# Substitutions in an antibody Fv against Soj

The starting design is an antibody Fv modelled against the sporulation initiation inhibitor protein Soj from Eubacteriales, with its heavy-chain loops set across a short helix and the neighbouring loops. All structures and effects on binding here are computed predictions, not measurements.

Target: MCKVIAIANQKGGVAKTTTTINLGAGLAKSGKKVVLVDADPQRHLTMGLGFPKNLKVTLKSMMENIIMGLEFDPKEAILHHEEGVDLIPSNKLLAGMDMSLFTVEDREKVLKEYLDLLKDEYDYILIDCMPSLGVIGHTITN

Starting design: VH: QVQLKQSGPGLVQPSQSLSITCTVSGFSLDDYGVHWVRQSPGKGLEWLGVIGELGYTRYNTPFTSRLSINKDNSKSQVFFKMNSLQSNDTAIYYCARVDFLQGLGFDYWGQGTLVTVSA VL: DILLTQSPVILSVSPGERVSFSCRASQSVSNALHWYQQRTNGSPRLLIKYTNQLESGIPSRFSGSGSGTDFTLSINSVESEDIADYYCQQVYKHPLTFGAGTKLELK

Predicted starting complex, target first:
Amino acid sequence: MCKVIAIANQKGGVAKTTTTINLGAGLAKSGKKVVLVDADPQRHLTMGLGFPKNLKVTLKSMMENIIMGLEFDPKEAILHHEEGVDLIPSNKLLAGMDMSLFTVEDREKVLKEYLDLLKDEYDYILIDCMPSLGVIGHTITN
Amino acid sequence: QVQLKQSGPGLVQPSQSLSITCTVSGFSLDDYGVHWVRQSPGKGLEWLGVIGELGYTRYNTPFTSRLSINKDNSKSQVFFKMNSLQSNDTAIYYCARVDFLQGLGFDYWGQGTLVTVSA
Amino acid sequence: DILLTQSPVILSVSPGERVSFSCRASQSVSNALHWYQQRTNGSPRLLIKYTNQLESGIPSRFSGSGSGTDFTLSINSVESEDIADYYCQQVYKHPLTFGAGTKLELK
């Protein structure tokens, strides 16, 4: 019964990152298994949790493995934070995605396919999205 | 300034192994995948396999038992090895870069390595 | 495996003419079809991604169209530098496959 919740802010990113961290920490304190997903190439969530901005194994890496049909460990990108939440980090190379080549549905499908590999490990997956991904949590899982 | 430079042998005896090194510059193997393709008069362009940024691979099914692709990111090198060559493996072998964020095109190719398997 | 059939095998045209290259897939590849140019003694060069998206640095006389199983590459006014072989590639399903190519030559 994994719940996938996308946090987006139409006015810009700082409030959504704070909301994602606080909600995640609160759920973890209540005994839930929680992973936070940094889907913003500005890396506010990754840096907000105190991780380096230049990490090599990130959401981009996991999306590459899905798109290219590779066999991989879906948990390789997961970092463990002292607040009791897990994180899938971002890096700035995610900003290089050519939006004209991928529809919103195509990007959501790839992300959903990746997150489906993690659903049995977590009670909650919280996604810190770019504004253009604001509906992704409603379409990724049931 | 993106370049893929290939080395390797020109003439190979039957049943021997082929080794090609693809040395890249202008980009990091931490950030891009590399595909291998060969070109022969009999089969044209034939996709052989890929190595991703984290070192995971996928091979075209007929080659699974005899093809190995590895890399060393610190040396900017991708290593292609194929065993048990026969005369129908005579081809030009290419390495090519893919940026999956830009639509899966092979946007930069090596110069090719002509491999001739003697009869 | 998805078979890509390119026709004709050879196109002979005069400079300035419009030319079209056909690529037909044995099953739908959606829009996941790319086009490459290869000059004599050269490596393949990416022209078009995803049916109709022109790669940076490629002249605007090149265009692509189609969907599903039937795809077309067009040059609206052929120049002498366009003498080459042209290949389609599908990236819809593994294994990735290429067409056998169409040779462009000038009269």

H: and L: mark the heavy and light chains, and unprefixed residues belong to the target. Numbering is sequential along each chain.

In CDR-H3, H:F100 lies along the helix from K60 to M68, while H:L101 and H:Q102 reach the stretch from G96 to D98. CDR-H2 covers V57, S61 and the loop beyond the helix. H:D30 and H:E53 form salt bridges with K56 and K60, and the light chain touches M68, G69 and L101. Each variant is compared with the working design, the best one so far.

## Y to I at position H:56

Under this substitution, the interface is predicted to become much weaker. In CDR-H2, H:Y56 rests against L70, E71 and F72 and hydrogen bonds to E76 and the D73 backbone. The variant has no reliable pose, plausibly because isoleucine lacks both the broad ring and the hydroxyl.

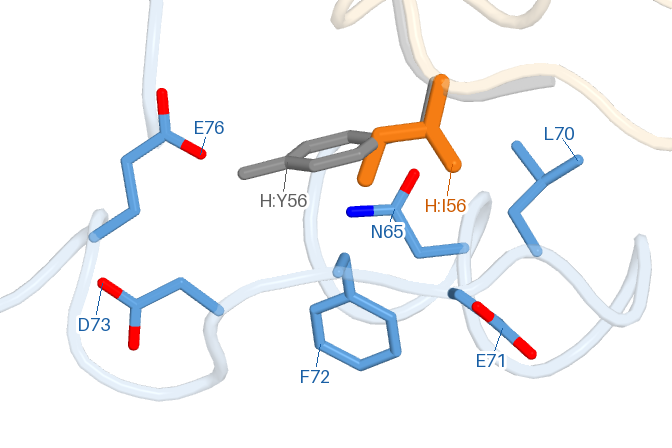
Y to I at H:56, overlaid on the earlier pose near L70, F72, D73 and E76, with the old side chain gray, the new one orange and target residues blue. Only one of the repeated predictions is pictured each time, with dashes for its possible hydrogen bonds; the text follows the consensus of the predictions, so the two can differ.

## L to W at position H:54

This variant is predicted to bind far worse. H:L54, also in CDR-H2, fits against V57 and S61. With tryptophan, no convincing placement emerges, suggesting that the spot cannot accommodate so large a ring.

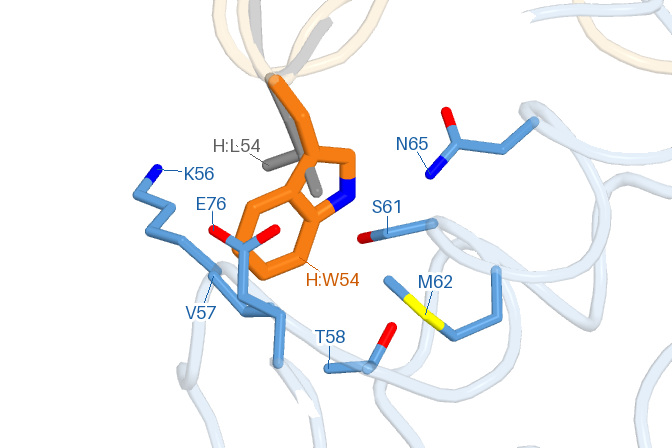
L to W at H:54, overlaid on the earlier pose near V57, S61 and N65.

## L to G at position H:101

This one is dropped, with worse predicted binding. H:L101 presses against K60, G96 and M97 and makes a backbone-to-backbone hydrogen bond with D98. Glycine only grazes G96 and M97. The pose shifts, and H:E53, H:L54 and H:F100 each lose some packing on the helix, so the leucine probably helps seat the whole binder.

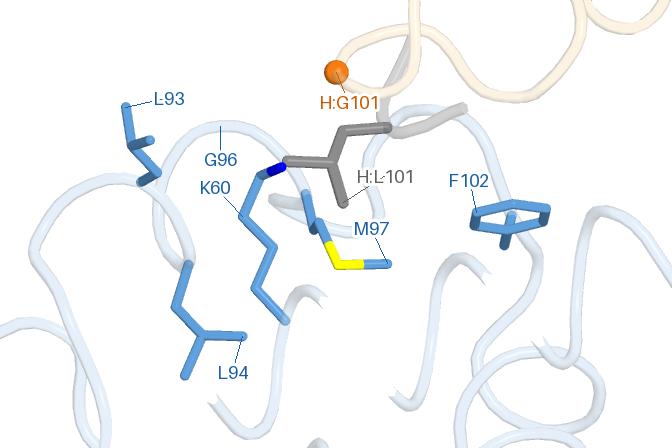
L to G at H:101, near K60, G96 and M97.

## Q to E at position H:102

Glutamate here may make the Fv a far weaker binder. H:Q102 hydrogen bonds to the G96 backbone, and the variant finds no dependable pose. Glutamate has nearly the same shape, but it cannot donate a hydrogen bond to a carbonyl and would bring negative charge near D98. Either could explain the loss.

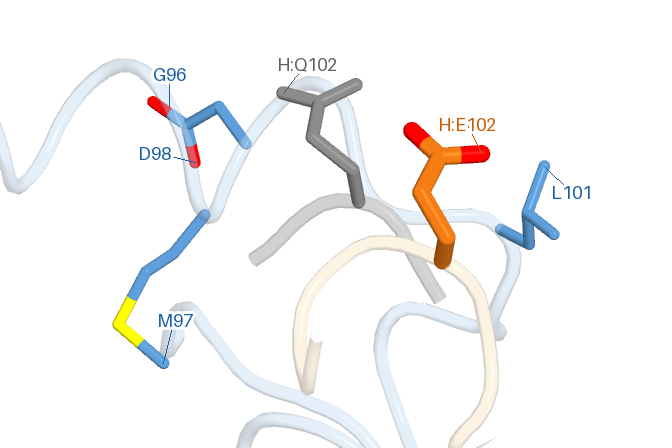
Q to E at H:102, near G96 and D98.

## L to G at position H:104

With this substitution, the modelled interface weakens. H:L104 in CDR-H3 leans on I67, whereas glycine makes no lasting contact. The binder shifts, and although L:Y50 picks up F102, H:L101 loses its bond to D98 and H:F100 its packing on K60. A hydrophobic side chain here seems to brace the loop.

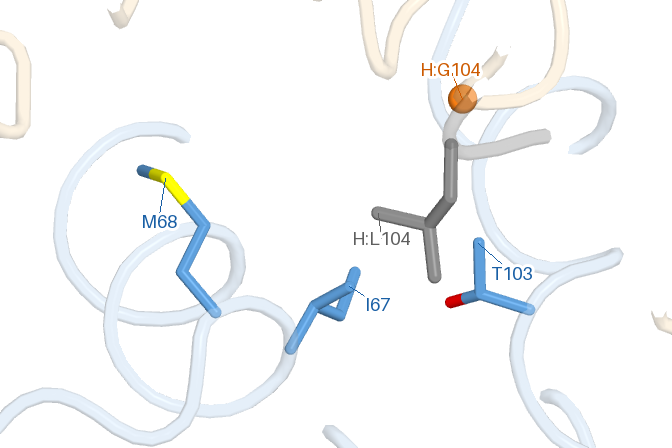
L to G at H:104, near I67 and M68.

## R to Y at position H:58

The tyrosine variant is expected to bind worse. H:R58 in CDR-H2 hydrogen bonds to the G69 backbone, a natural role for a long, flexible donor. The variant adopts a different pose in which the tyrosine merely brushes L101, hinting that the arginine helps set the Fv's orientation.

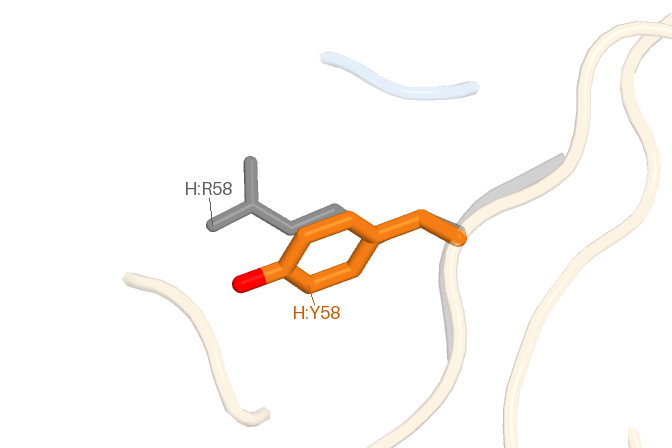
R to Y at H:58, with the old binder overlaid on the new pose and no target residue close enough to draw.

## L to I at position H:104

This variant is a keeper, with better predicted binding, and becomes the working design. Isoleucine packs on I67 just as leucine does, so the contacts alone do not explain the gain. It preserves the hydrophobic bulk that glycine removes, and its branch nearer the backbone may fit better or steady the loop.

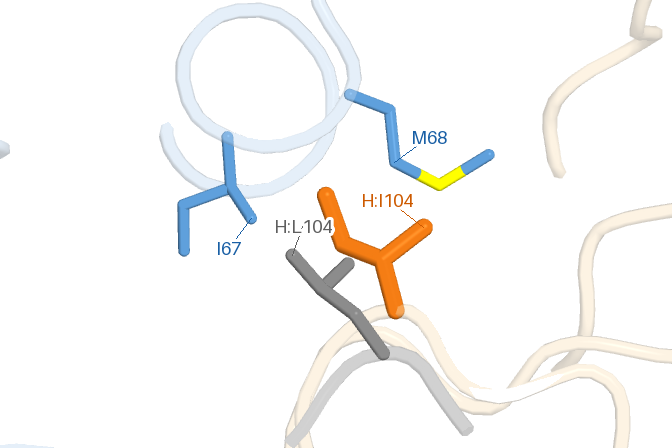
L to I at H:104, near I67 and M68.

## G to P at position H:105

Proline may leave the Fv less potent at binding Soj. Neither residue has a persistent target contact at this CDR-H3 position, and H:L101 even gains packing on G96. The cause may instead lie within the loop, since proline forbids many backbone shapes open to glycine.

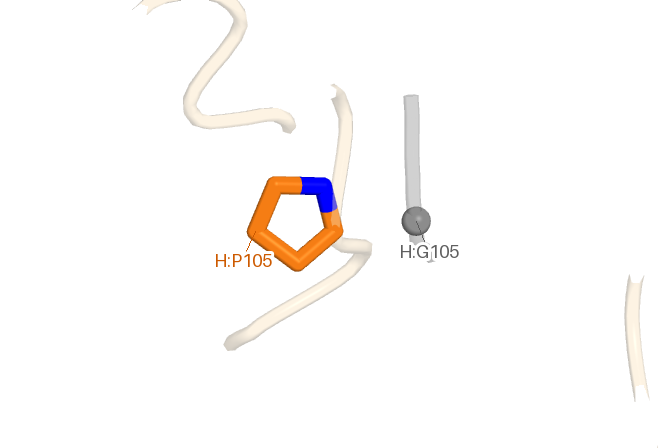
G to P at H:105, with no target residue close enough to draw.

## V to W at position H:98

Here the computed interface becomes weaker. H:V98, near the start of CDR-H3, touches M68. Tryptophan keeps that contact and reaches I140, but the pose shifts: H:E53 loses its backbone hydrogen bond and packing with E64, and H:F100 trades M63 for M97. The extra bulk appears to disturb the fit along the helix.

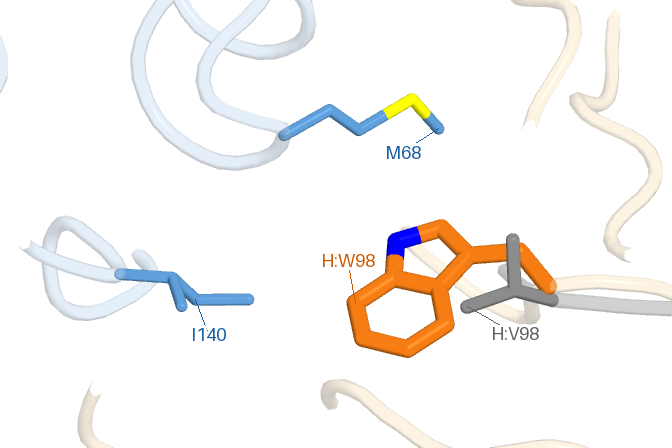
V to W at H:98, near M68 and I140.

## D to E at position H:107

This variant is predicted to bind better and becomes the working design, with H:I104 retained. Neither acid, at the base of CDR-H3, makes a steady target contact. Elsewhere, H:L101 gains L94, and H:I104 takes up M68 as H:F100 releases it. The longer side chain probably acts indirectly, adjusting how the loop presents its hydrophobic residues.

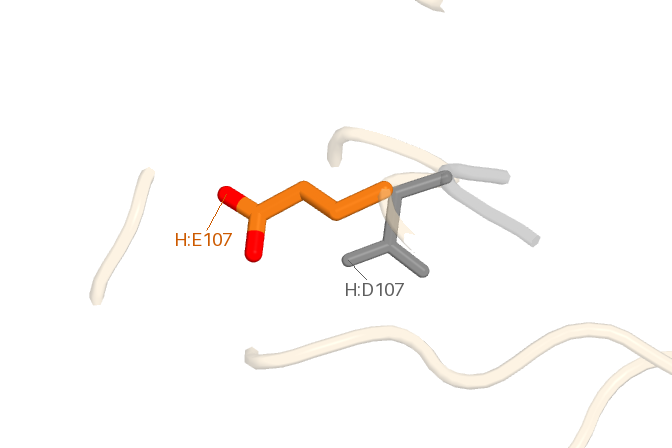
D to E at H:107, with no target residue close enough to draw.

## D to E at position H:31

This one is set aside, as predicted binding is far worse. In the working design, H:D31 of CDR-H1 packs on L93 and hydrogen bonds through its backbone to K60. Glutamate does both, but the pose moves, costing H:E53 its backbone bond and packing with E64, and H:L54 its contact with S61. Even one extra methylene may be too much here.

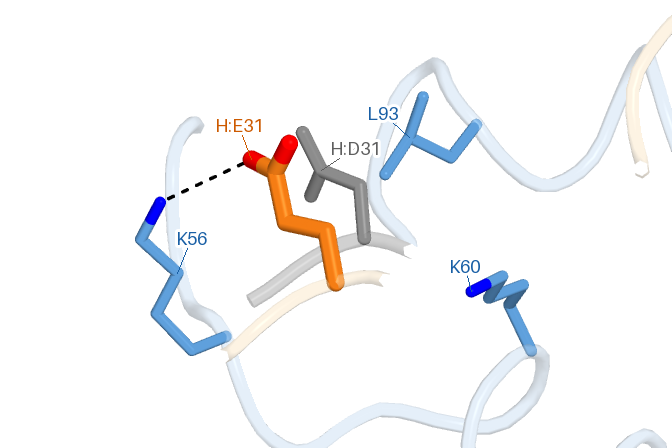
D to E at H:31, near K56, K60 and L93.

## V to S at position H:50

Serine is expected to make the Fv a much poorer binder. H:V50 in CDR-H2 only skims L70, and serine similarly skims M68 and L70. The larger changes are in CDR-H3, where H:L101 loses L94, H:I104 loses M68 and H:Q102 loses its bond to G96. Valine may support that loop in a way a small polar residue cannot.

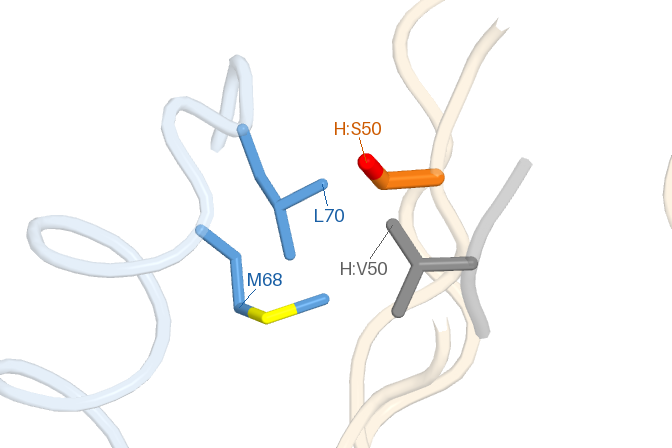
V to S at H:50, near M68 and L70.

## G to Q at position H:52

Under this substitution, the predicted interface weakens sharply. H:G52 in CDR-H2 lies just within reach of E64 and L70. Glutamine yields no trustworthy pose, perhaps because there is little room for a side chain.

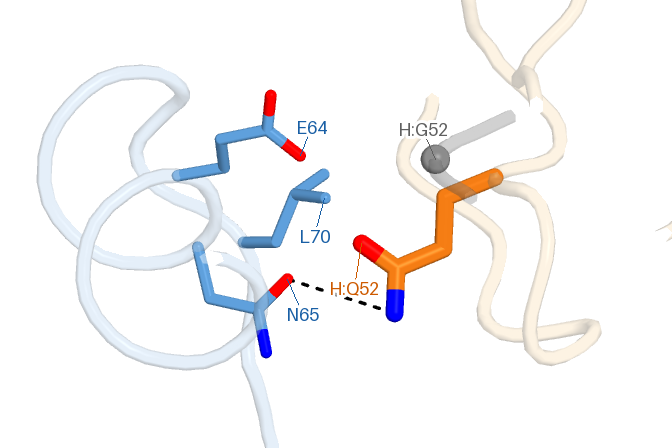
G to Q at H:52, near E64, N65 and L70.

## G to M at position H:52

The methionine variant is predicted to bind far worse too. It packs on M68 and L70, and H:Y56 gains a bond to the D73 backbone. However, H:Y56 loses L70, and H:E53 loses its backbone bond and packing with E64. With polar and hydrophobic replacements both faring badly, glycine's small size or backbone freedom is probably what matters.

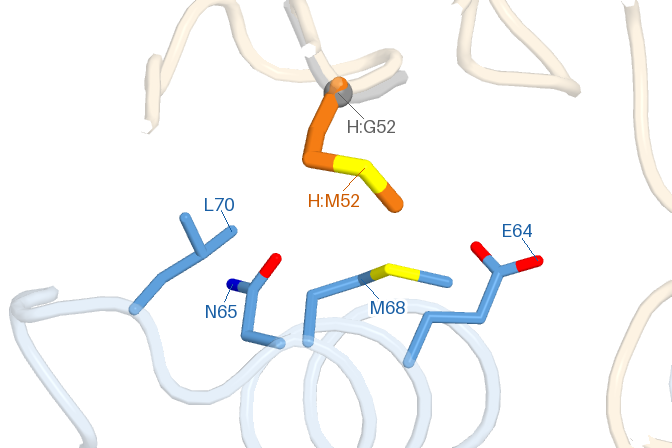
G to M at H:52, near E64, M68 and L70.

## The final design

The best design carries L to I at H:104 and D to E at H:107. It is predicted to bind far better than the start, with a confidently modelled interface.

Final design: VH: QVQLKQSGPGLVQPSQSLSITCTVSGFSLDDYGVHWVRQSPGKGLEWLGVIGELGYTRYNTPFTSRLSINKDNSKSQVFFKMNSLQSNDTAIYYCARVDFLQGIGFEYWGQGTLVTVSA VL: DILLTQSPVILSVSPGERVSFSCRASQSVSNALHWYQQRTNGSPRLLIKYTNQLESGIPSRFSGSGSGTDFTLSINSVESEDIADYYCQQVYKHPLTFGAGTKLELK

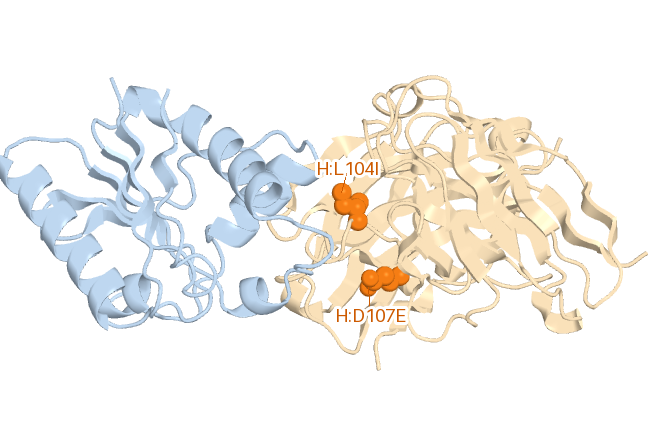
The whole final complex, with the target pale blue, the binder pale orange and the changed side chains as orange spheres.

## What Soj wants from a binder

The predictions favor hydrophobic coverage by CDR-H3: leucine at H:101 against K60, L94 and M97, and isoleucine at H:104 against I67 and M68. Between them on the target, H:F100 lines the helix, though it was never varied. Neither were H:D30 and H:E53, whose acids pair with K56 and K60.

Around that core, the models prefer tyrosine at H:56 for L70, F72 and E76, leucine at H:54 for V57 and S61, and hydrogen-bond donors for the exposed target backbone, with H:R58 at G69 and H:Q102 at G96. Glutamate at H:107 and valine at H:50 appear to help from behind the interface.

The predictions argue against added bulk at H:31, H:52, H:54 and H:98, glycine at H:101 or H:104, an acid at H:102 and proline at H:105. New contacts do not make up for a disturbed fit: every modelled variant in which H:E53 loses its packing on E64 is predicted to bind worse.